Interviewer: The target is an orphan protein from Pseudomonadota: MDEFEKKKKEHLNPVLFEAGAGLLDSQSFEYQIAYLLYLFAKLGVEGLTLTKTTAILDDNEKKTAGQLIGLLKKHIDVDSAAEQKLAKALKARNKLVHRFLIDNIERFVDAHERTLLVKEIRELRGQIRASIKSLDPLIILLSKYVENEPVDIYLKEAKGAFMLSFEA

The starting minibinder is: SKLEKFSGSLSGILKGFVEALKNAVKNMPEKQAKRVKKIIKKLEKLAEKAEKPLSPRERFNIQRYFSMEIFDELDEIFDELS

Folding the sequences together gives this model.
């Protein structure tokens, strides 16, 4: 194997790496919302059942990210800051998942444009990950409550949660 | 089970990502290569856990860890290299 072929083998394509990472972030965002719905169903939130939410988690009832957010807002009073982060994340996820590479394919032939694409993908990923981080304290608390701890203690803390209003 | 469906897909994705990082680390300066090698070890452990069926909580914890901690560190490393 000559030096030229070794160098080609060893290079990482930055645009494809960032796009792949973005798809993983999008999957994490979607699963987080589905998992949050499941936790609320276990807590007895009216209109959410374990049968329905488990079917969503098992991929037996397919829901888009938008549909999952719609279900959340239907059953939970979501504060303005959390809603804004969810909306930005959904928009970023839709852009990354549906058309980003196709809409920008002509830019791939230019090294400068590839550098700009990396930055654009990282910005979209940042918006998705900001939503994940904003919901994380609530989900960690609810998970601990649902799986390992007495009901009364963690319902009180969940009502004070950073991002969401929760009515038992 | 249907939870195995999610685990299989996640394990395969993590293994593919590990292979990409192992290839990239060959050309990194020693400082960044050490950090990426630690990340590779962590991802390999997560991929191994994801080979078996995962509860919803286990799946969430794995996805949270790579999205919030591993990817933040990878972004910093690649920024240092650019």

All structures and binding outcomes here are computed, not measured. What do N23→H, N27→K and P56→V do to the binder?

Designer: They are predicted to diminish binding, so the start remains the reference. There, N27 touches target E10, P56 rests against target Y35 and L57, and N23 has no steady partner. The variant cannot be placed reliably, leaving the cause open.

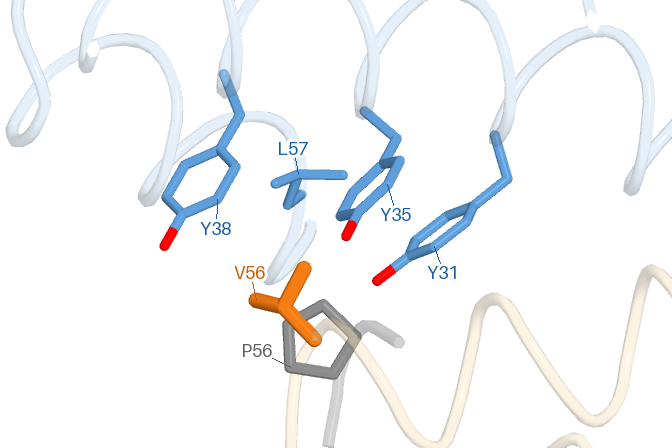
P56→V is shown near target Y31, Y35 and L57, with the old side chain gray, the new orange and target residues blue. Here and below, any dashes link polar atoms that lie close in one sampled model; the text counts only contacts that most of the models share.

Interviewer: What about N27→K with F71→Y?

Designer: This pair is predicted to be deleterious. F71, on helix 3, lies against target A21, L24 and D25, where an added hydroxyl might fit poorly. But the variant's pose is uncertain, and N27→K, shared with the previous step, could be responsible.

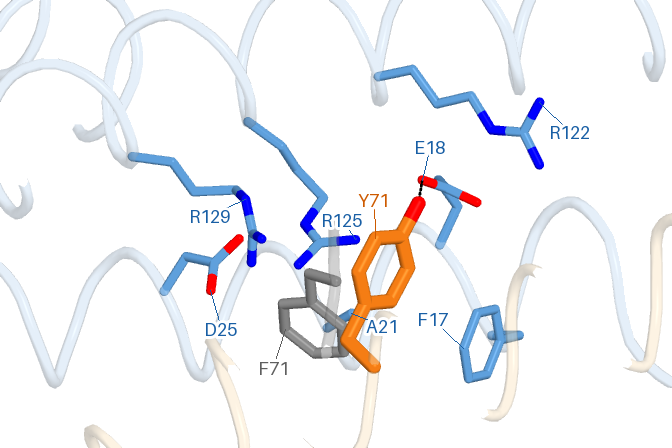
F71→Y is shown with target F17, A21 and D25.

Interviewer: And K5→E alone?

Designer: It is predicted to be neutral and is not kept. The pose shifts, but neither side chain at this loop position steadily contacts the target.

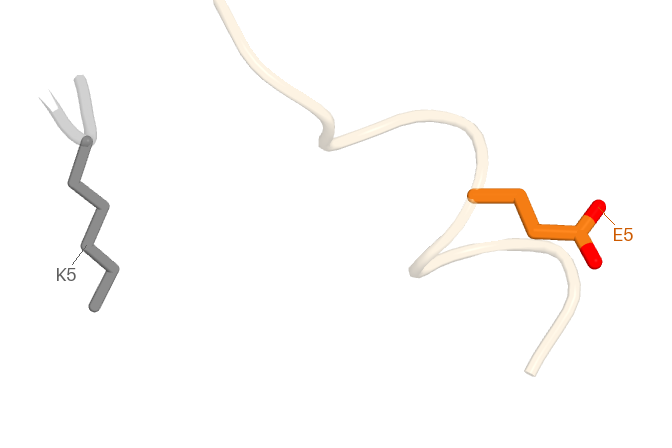
K5→E is shown with the old binder overlaid on the new pose.

Interviewer: How do K2→Y and L3→V fare?

Designer: Predicted binding is essentially unchanged, so the reference stays. Both loop positions initially lack steady partners. In a shifted pose, Y2 grazes target V97 and V3 meets target E30, without evident benefit.

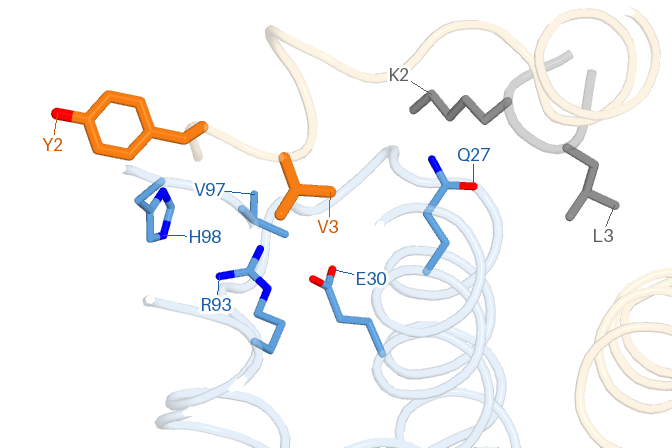
K2→Y and L3→V are overlaid near target E30 and V97.

Interviewer: What happens with F17→I?

Designer: It is predicted to boost binding greatly and becomes the reference. The binder's phenylalanine on helix 1 contacts only the target's own F17, whereas isoleucine also reaches target G20, A21 and L24. The smaller, branched side chain may let the helices settle together. As the pose shifts, binder L3, F6 and G8 engage target L101, G20 and Q27, respectively.

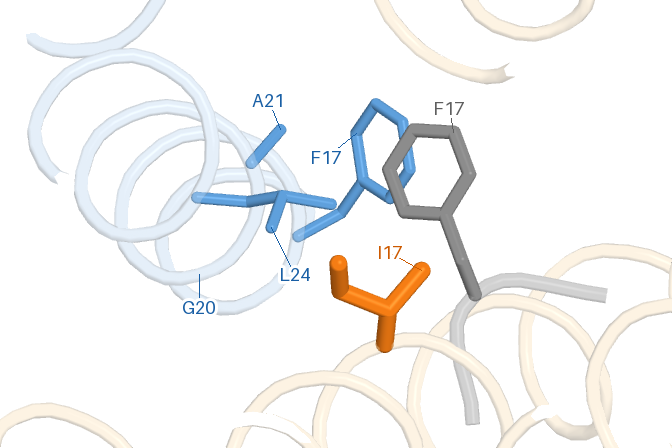
Binder F17→I is shown with target F17, G20, A21 and L24.

Interviewer: What about N61→I and S67→K?

Designer: They are predicted to be strongly deleterious, and no reliable pose emerges. On helix 3, N61 has no steady partner, while S67 makes a backbone hydrogen bond with target R129. Lysine might be repelled by that arginine, but neither substitution is isolated.

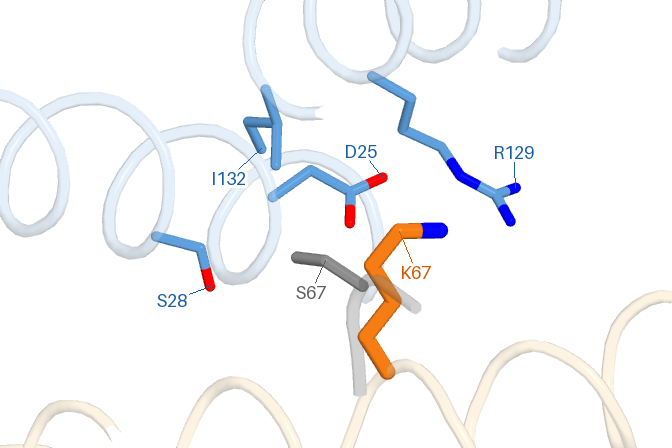
S67→K is shown with target D25, S28, R129 and I132.

Interviewer: And F6→Y, N27→F and R57→K?

Designer: This step is predicted to diminish binding sharply. F6 lies on target L16, G20 and L23, but Y6 sits elsewhere, by target Y31 and L57 through D59, and binder L3 loses target L101. F27 finds target H11 and L12, and K57 keeps the salt bridge to target E147. The displaced loop may be the cost.

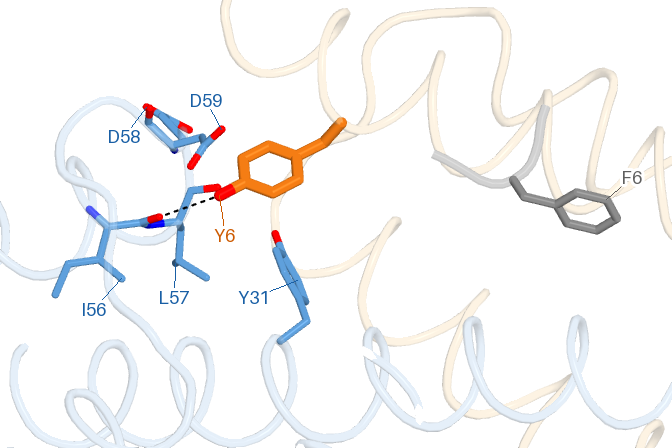
F6→Y is overlaid near target Y31, L57, D58 and D59.

Interviewer: What comes of K2→L, A20→V and M68→L?

Designer: Together they are predicted to be beneficial, and all carry forward. Position 2 moves from target L16 to D103 and I105. V20 adds target N13 and L16 to alanine's contact with F17, and L68 adds target I132 to K133 and D136. Broader hydrophobic contact plausibly helps, though the credit cannot be divided.

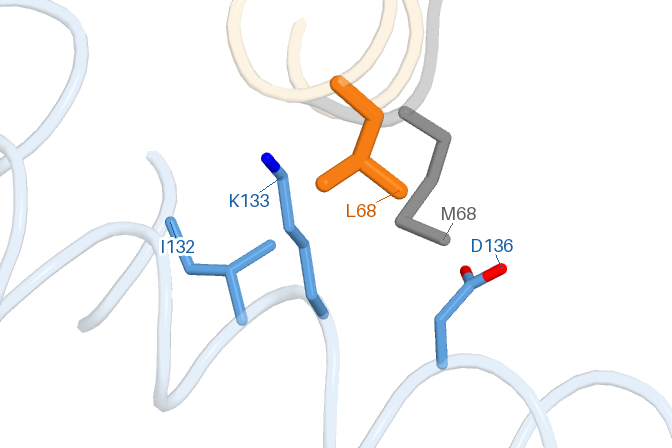
M68→L is shown with target I132, K133 and D136.

Interviewer: How about F6→V, R59→E and L68→S?

Designer: They are predicted to diminish binding greatly, leaving no dependable pose. Valine offers less surface to target L16, A19, G20 and L23, and serine gives up leucine's bulk beside target I132. Glutamate would replace the salt bridge to target D59 with like charges. Any of these could contribute.

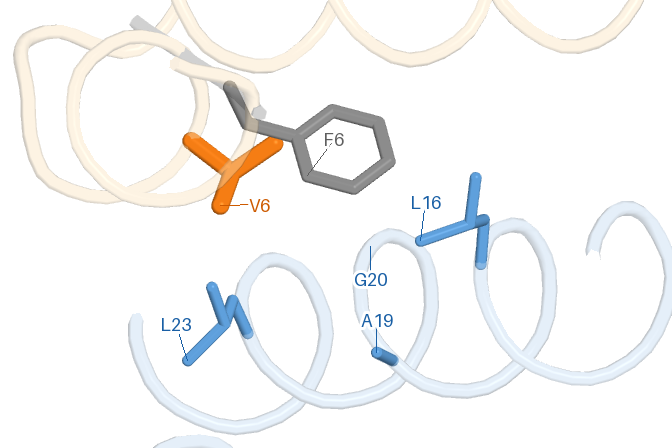
F6→V is shown with target L16, A19, G20 and L23.

Interviewer: And F6→Y, R57→E and L68→F?

Designer: The combination is predicted to be neutral and is set aside. Although the pose shifts, Y6 stays on phenylalanine's patch and hydrogen-bonds to the backbone of target L16, so tyrosine need not displace the loop. E57 trades the salt bridge with target E147 for one with K42, and F68 still covers target I132.

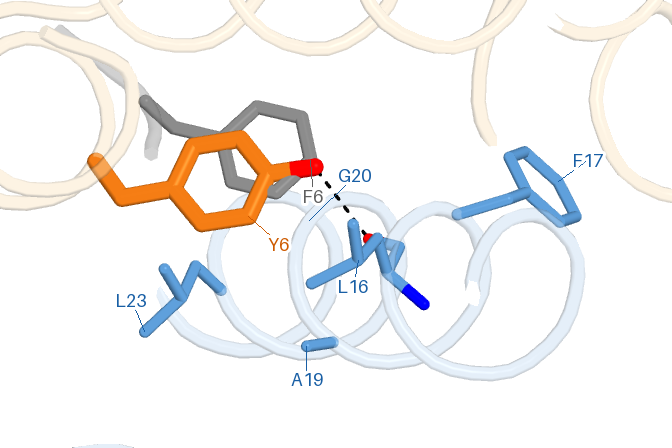
F6→Y is shown with target L16, A19, G20 and L23.

Interviewer: What do F6→R, L21→F and I62→F do?

Designer: The prediction is strongly deleterious, with no trustworthy pose. Arginine would bring charge to the nonpolar patch under binder F6. The larger rings could also crowd target F17 and F162, which binder L21 and I62 touch in the reference.

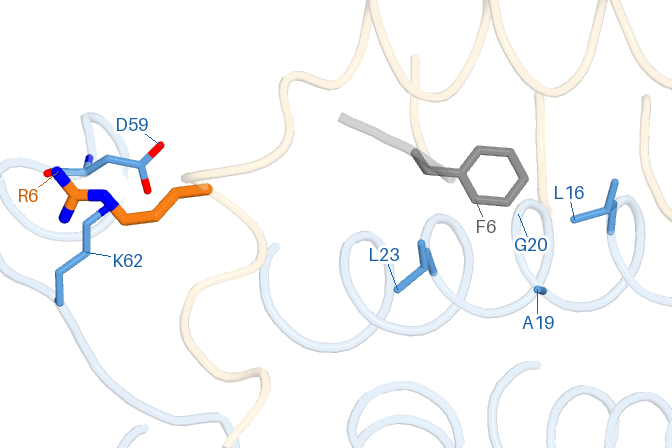
F6→R is overlaid on the earlier pose near target L16, A19, G20 and L23.

Interviewer: What about A24→M with F66→V?

Designer: These are predicted to boost binding, giving a new reference. On helix 1, alanine only brushes target N13, while the longer methionine rests against it. On helix 3, valine keeps phenylalanine's contact with target L24. Added reach or reduced bulk may help, but binder F6 and R57 lose some contacts, so the explanation is incomplete.

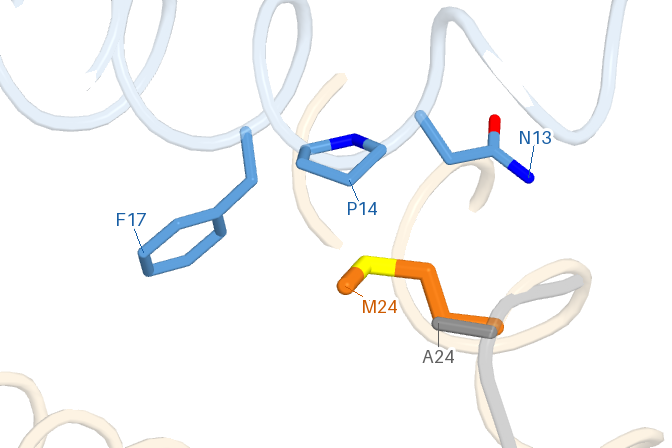
A24→M is shown with target N13, P14 and F17.

Interviewer: How do L10→F, L21→R and S67→R fare?

Designer: They are predicted to leave binding about the same, and are not kept. F10 meets target L24 more fully, and R21 still touches target F17. R67 exchanges hydrogen bonds with target D25 and S28 for a salt bridge to D136 and contact with R129 and I132. A positive charge can therefore be accommodated there.

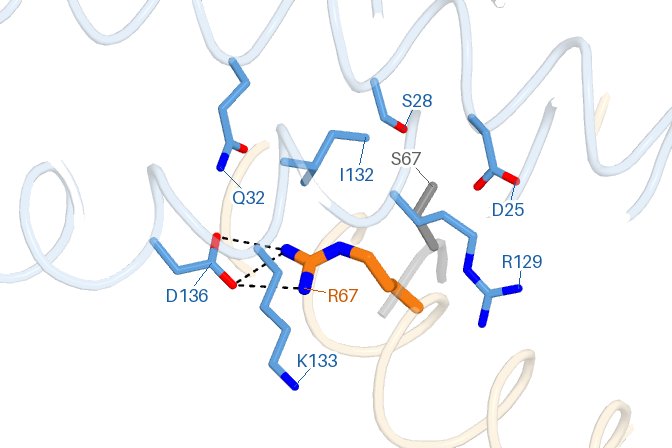
S67→R is shown with target D25, S28, R129, I132 and D136.

Interviewer: And I17→Q, V20→A and R57→E?

Designer: This step is predicted to be neutral, so the reference holds. Q17 retains isoleucine's contacts with target F17 and G20, suggesting that fit matters more there than strict hydrophobicity. A20 loses target N13 and L16, and E57 loses the bridge to target E147. New contacts elsewhere on helix 1 may compensate.

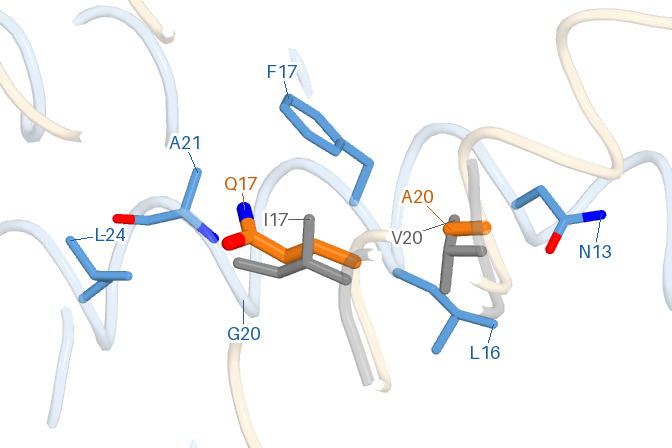
I17→Q and V20→A are shown with target N13, L16, F17 and G20.

Interviewer: What happens with N27→Y and E69→D?

Designer: Little change in binding is predicted, and neither is adopted. Tyrosine hydrogen-bonds to target E10, which asparagine scarcely reaches, but such bonds may gain little when water competes. Binder position 69 has no steady partner either way.

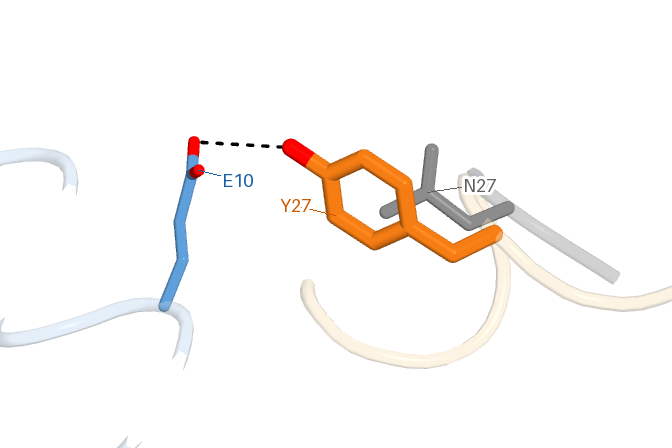
N27→Y is shown with target E10.

Interviewer: What about L2→A and S67→N?

Designer: They too are predicted to be neutral and are left behind. A2 keeps target I105 but loses A19 and F108, while binder L3 picks up target I105. N67 preserves the hydrogen bond to target S28 and swaps the one to D25 for a backbone bond with R129, perhaps an even trade.

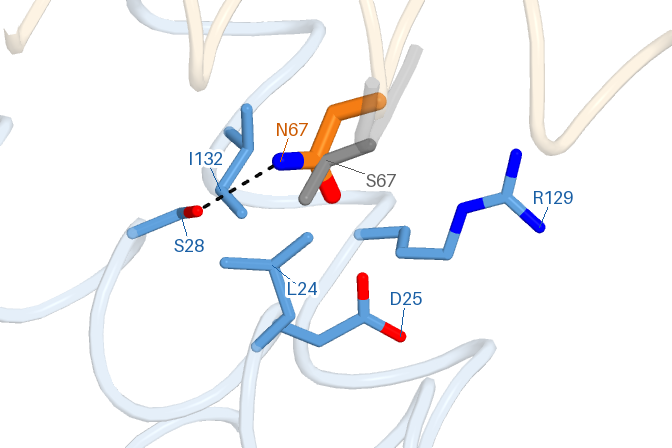
S67→N is shown with target D25, S28 and R129.

Interviewer: And L2→Y, P56→V and F71→K?

Designer: These are predicted to diminish binding substantially. Y2 leaves target A19, I105 and F108 for L12 and L16, while V56 keeps proline's partners. K71 gains a salt bridge to target D25, but loses target F17 and approaches the positive R125. Putting charge in place of a well-seated ring is a plausible cost, though not an isolated one.

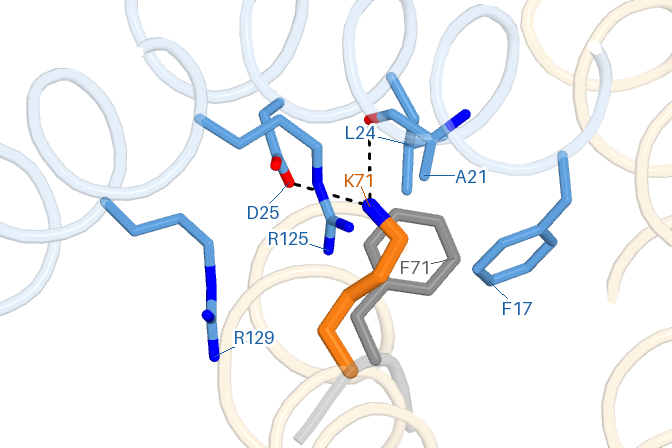
F71→K is shown with target F17, A21, L24, D25 and R125.

Interviewer: How do R57→K, Q63→K and L68→M fare?

Designer: Their predicted effect is neutral, so the reference stands. K57 still pairs with target E147, K63 keeps the backbone hydrogen bond with target S28, and M68 has leucine's partners. Preserving those roles probably explains the tolerance.

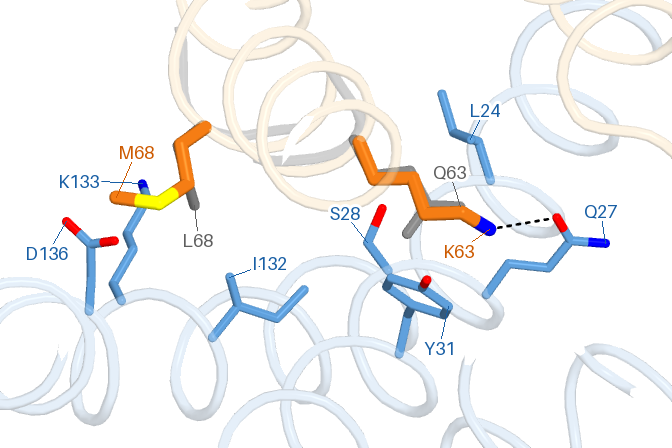
Q63→K and L68→M are shown with target S28, Y31, I132, K133 and D136.

Interviewer: Which design ranks best overall?

Designer: The one carrying K2→L, F17→I, A20→V, A24→M, F66→V and M68→L, which is predicted to bind far better than the start: SLLEKFSGSLSGILKGIVEVLKNMVKNMPEKQAKRVKKIIKKLEKLAEKAEKPLSPRERFNIQRYVSLEIFDELDEIFDELS

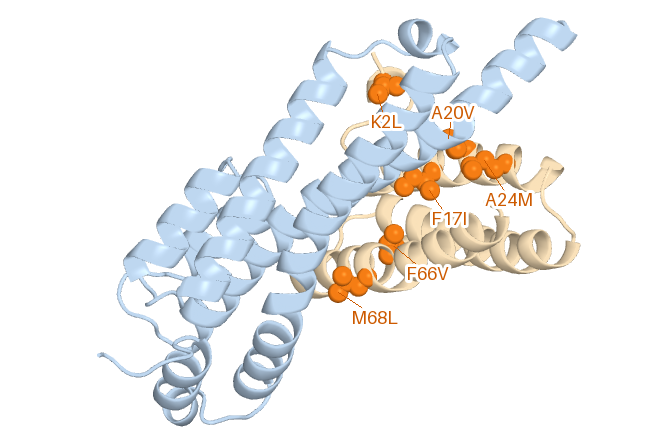
The final complex is shown with the target pale blue, the binder pale orange and substituted side chains as orange spheres.

Interviewer: What does this target want from a binder?

Designer: The predictions favor closely fitting, mostly nonpolar side chains along the target helix bearing F17, G20, A21 and L24. The clearest evidence is at binder position 17, where isoleucine far outranks phenylalanine and glutamine is tolerated in combination. The favored binder extends that surface with V20, M24, V66 and an aromatic F71, plus L2, L3 and an aromatic residue at loop position 6. At binder position 68, leucine, methionine or phenylalanine can cover target I132.

On helix 3, binder P56 and F60 meet target Y35, and S67 hydrogen-bonds to target D25 and S28. Binder R64 pairs with target D136, while D72, D75 and D79 face the target's basic R122, R125, R129 and K133, although those charged positions are never varied. Binder position 57 accepts either charge.

The predictions argue against charge at binder positions 6 and 71, and against shrinking 6 and 68 while reversing the charge at 59. Those cautions all come from combined substitutions, so each is an inference.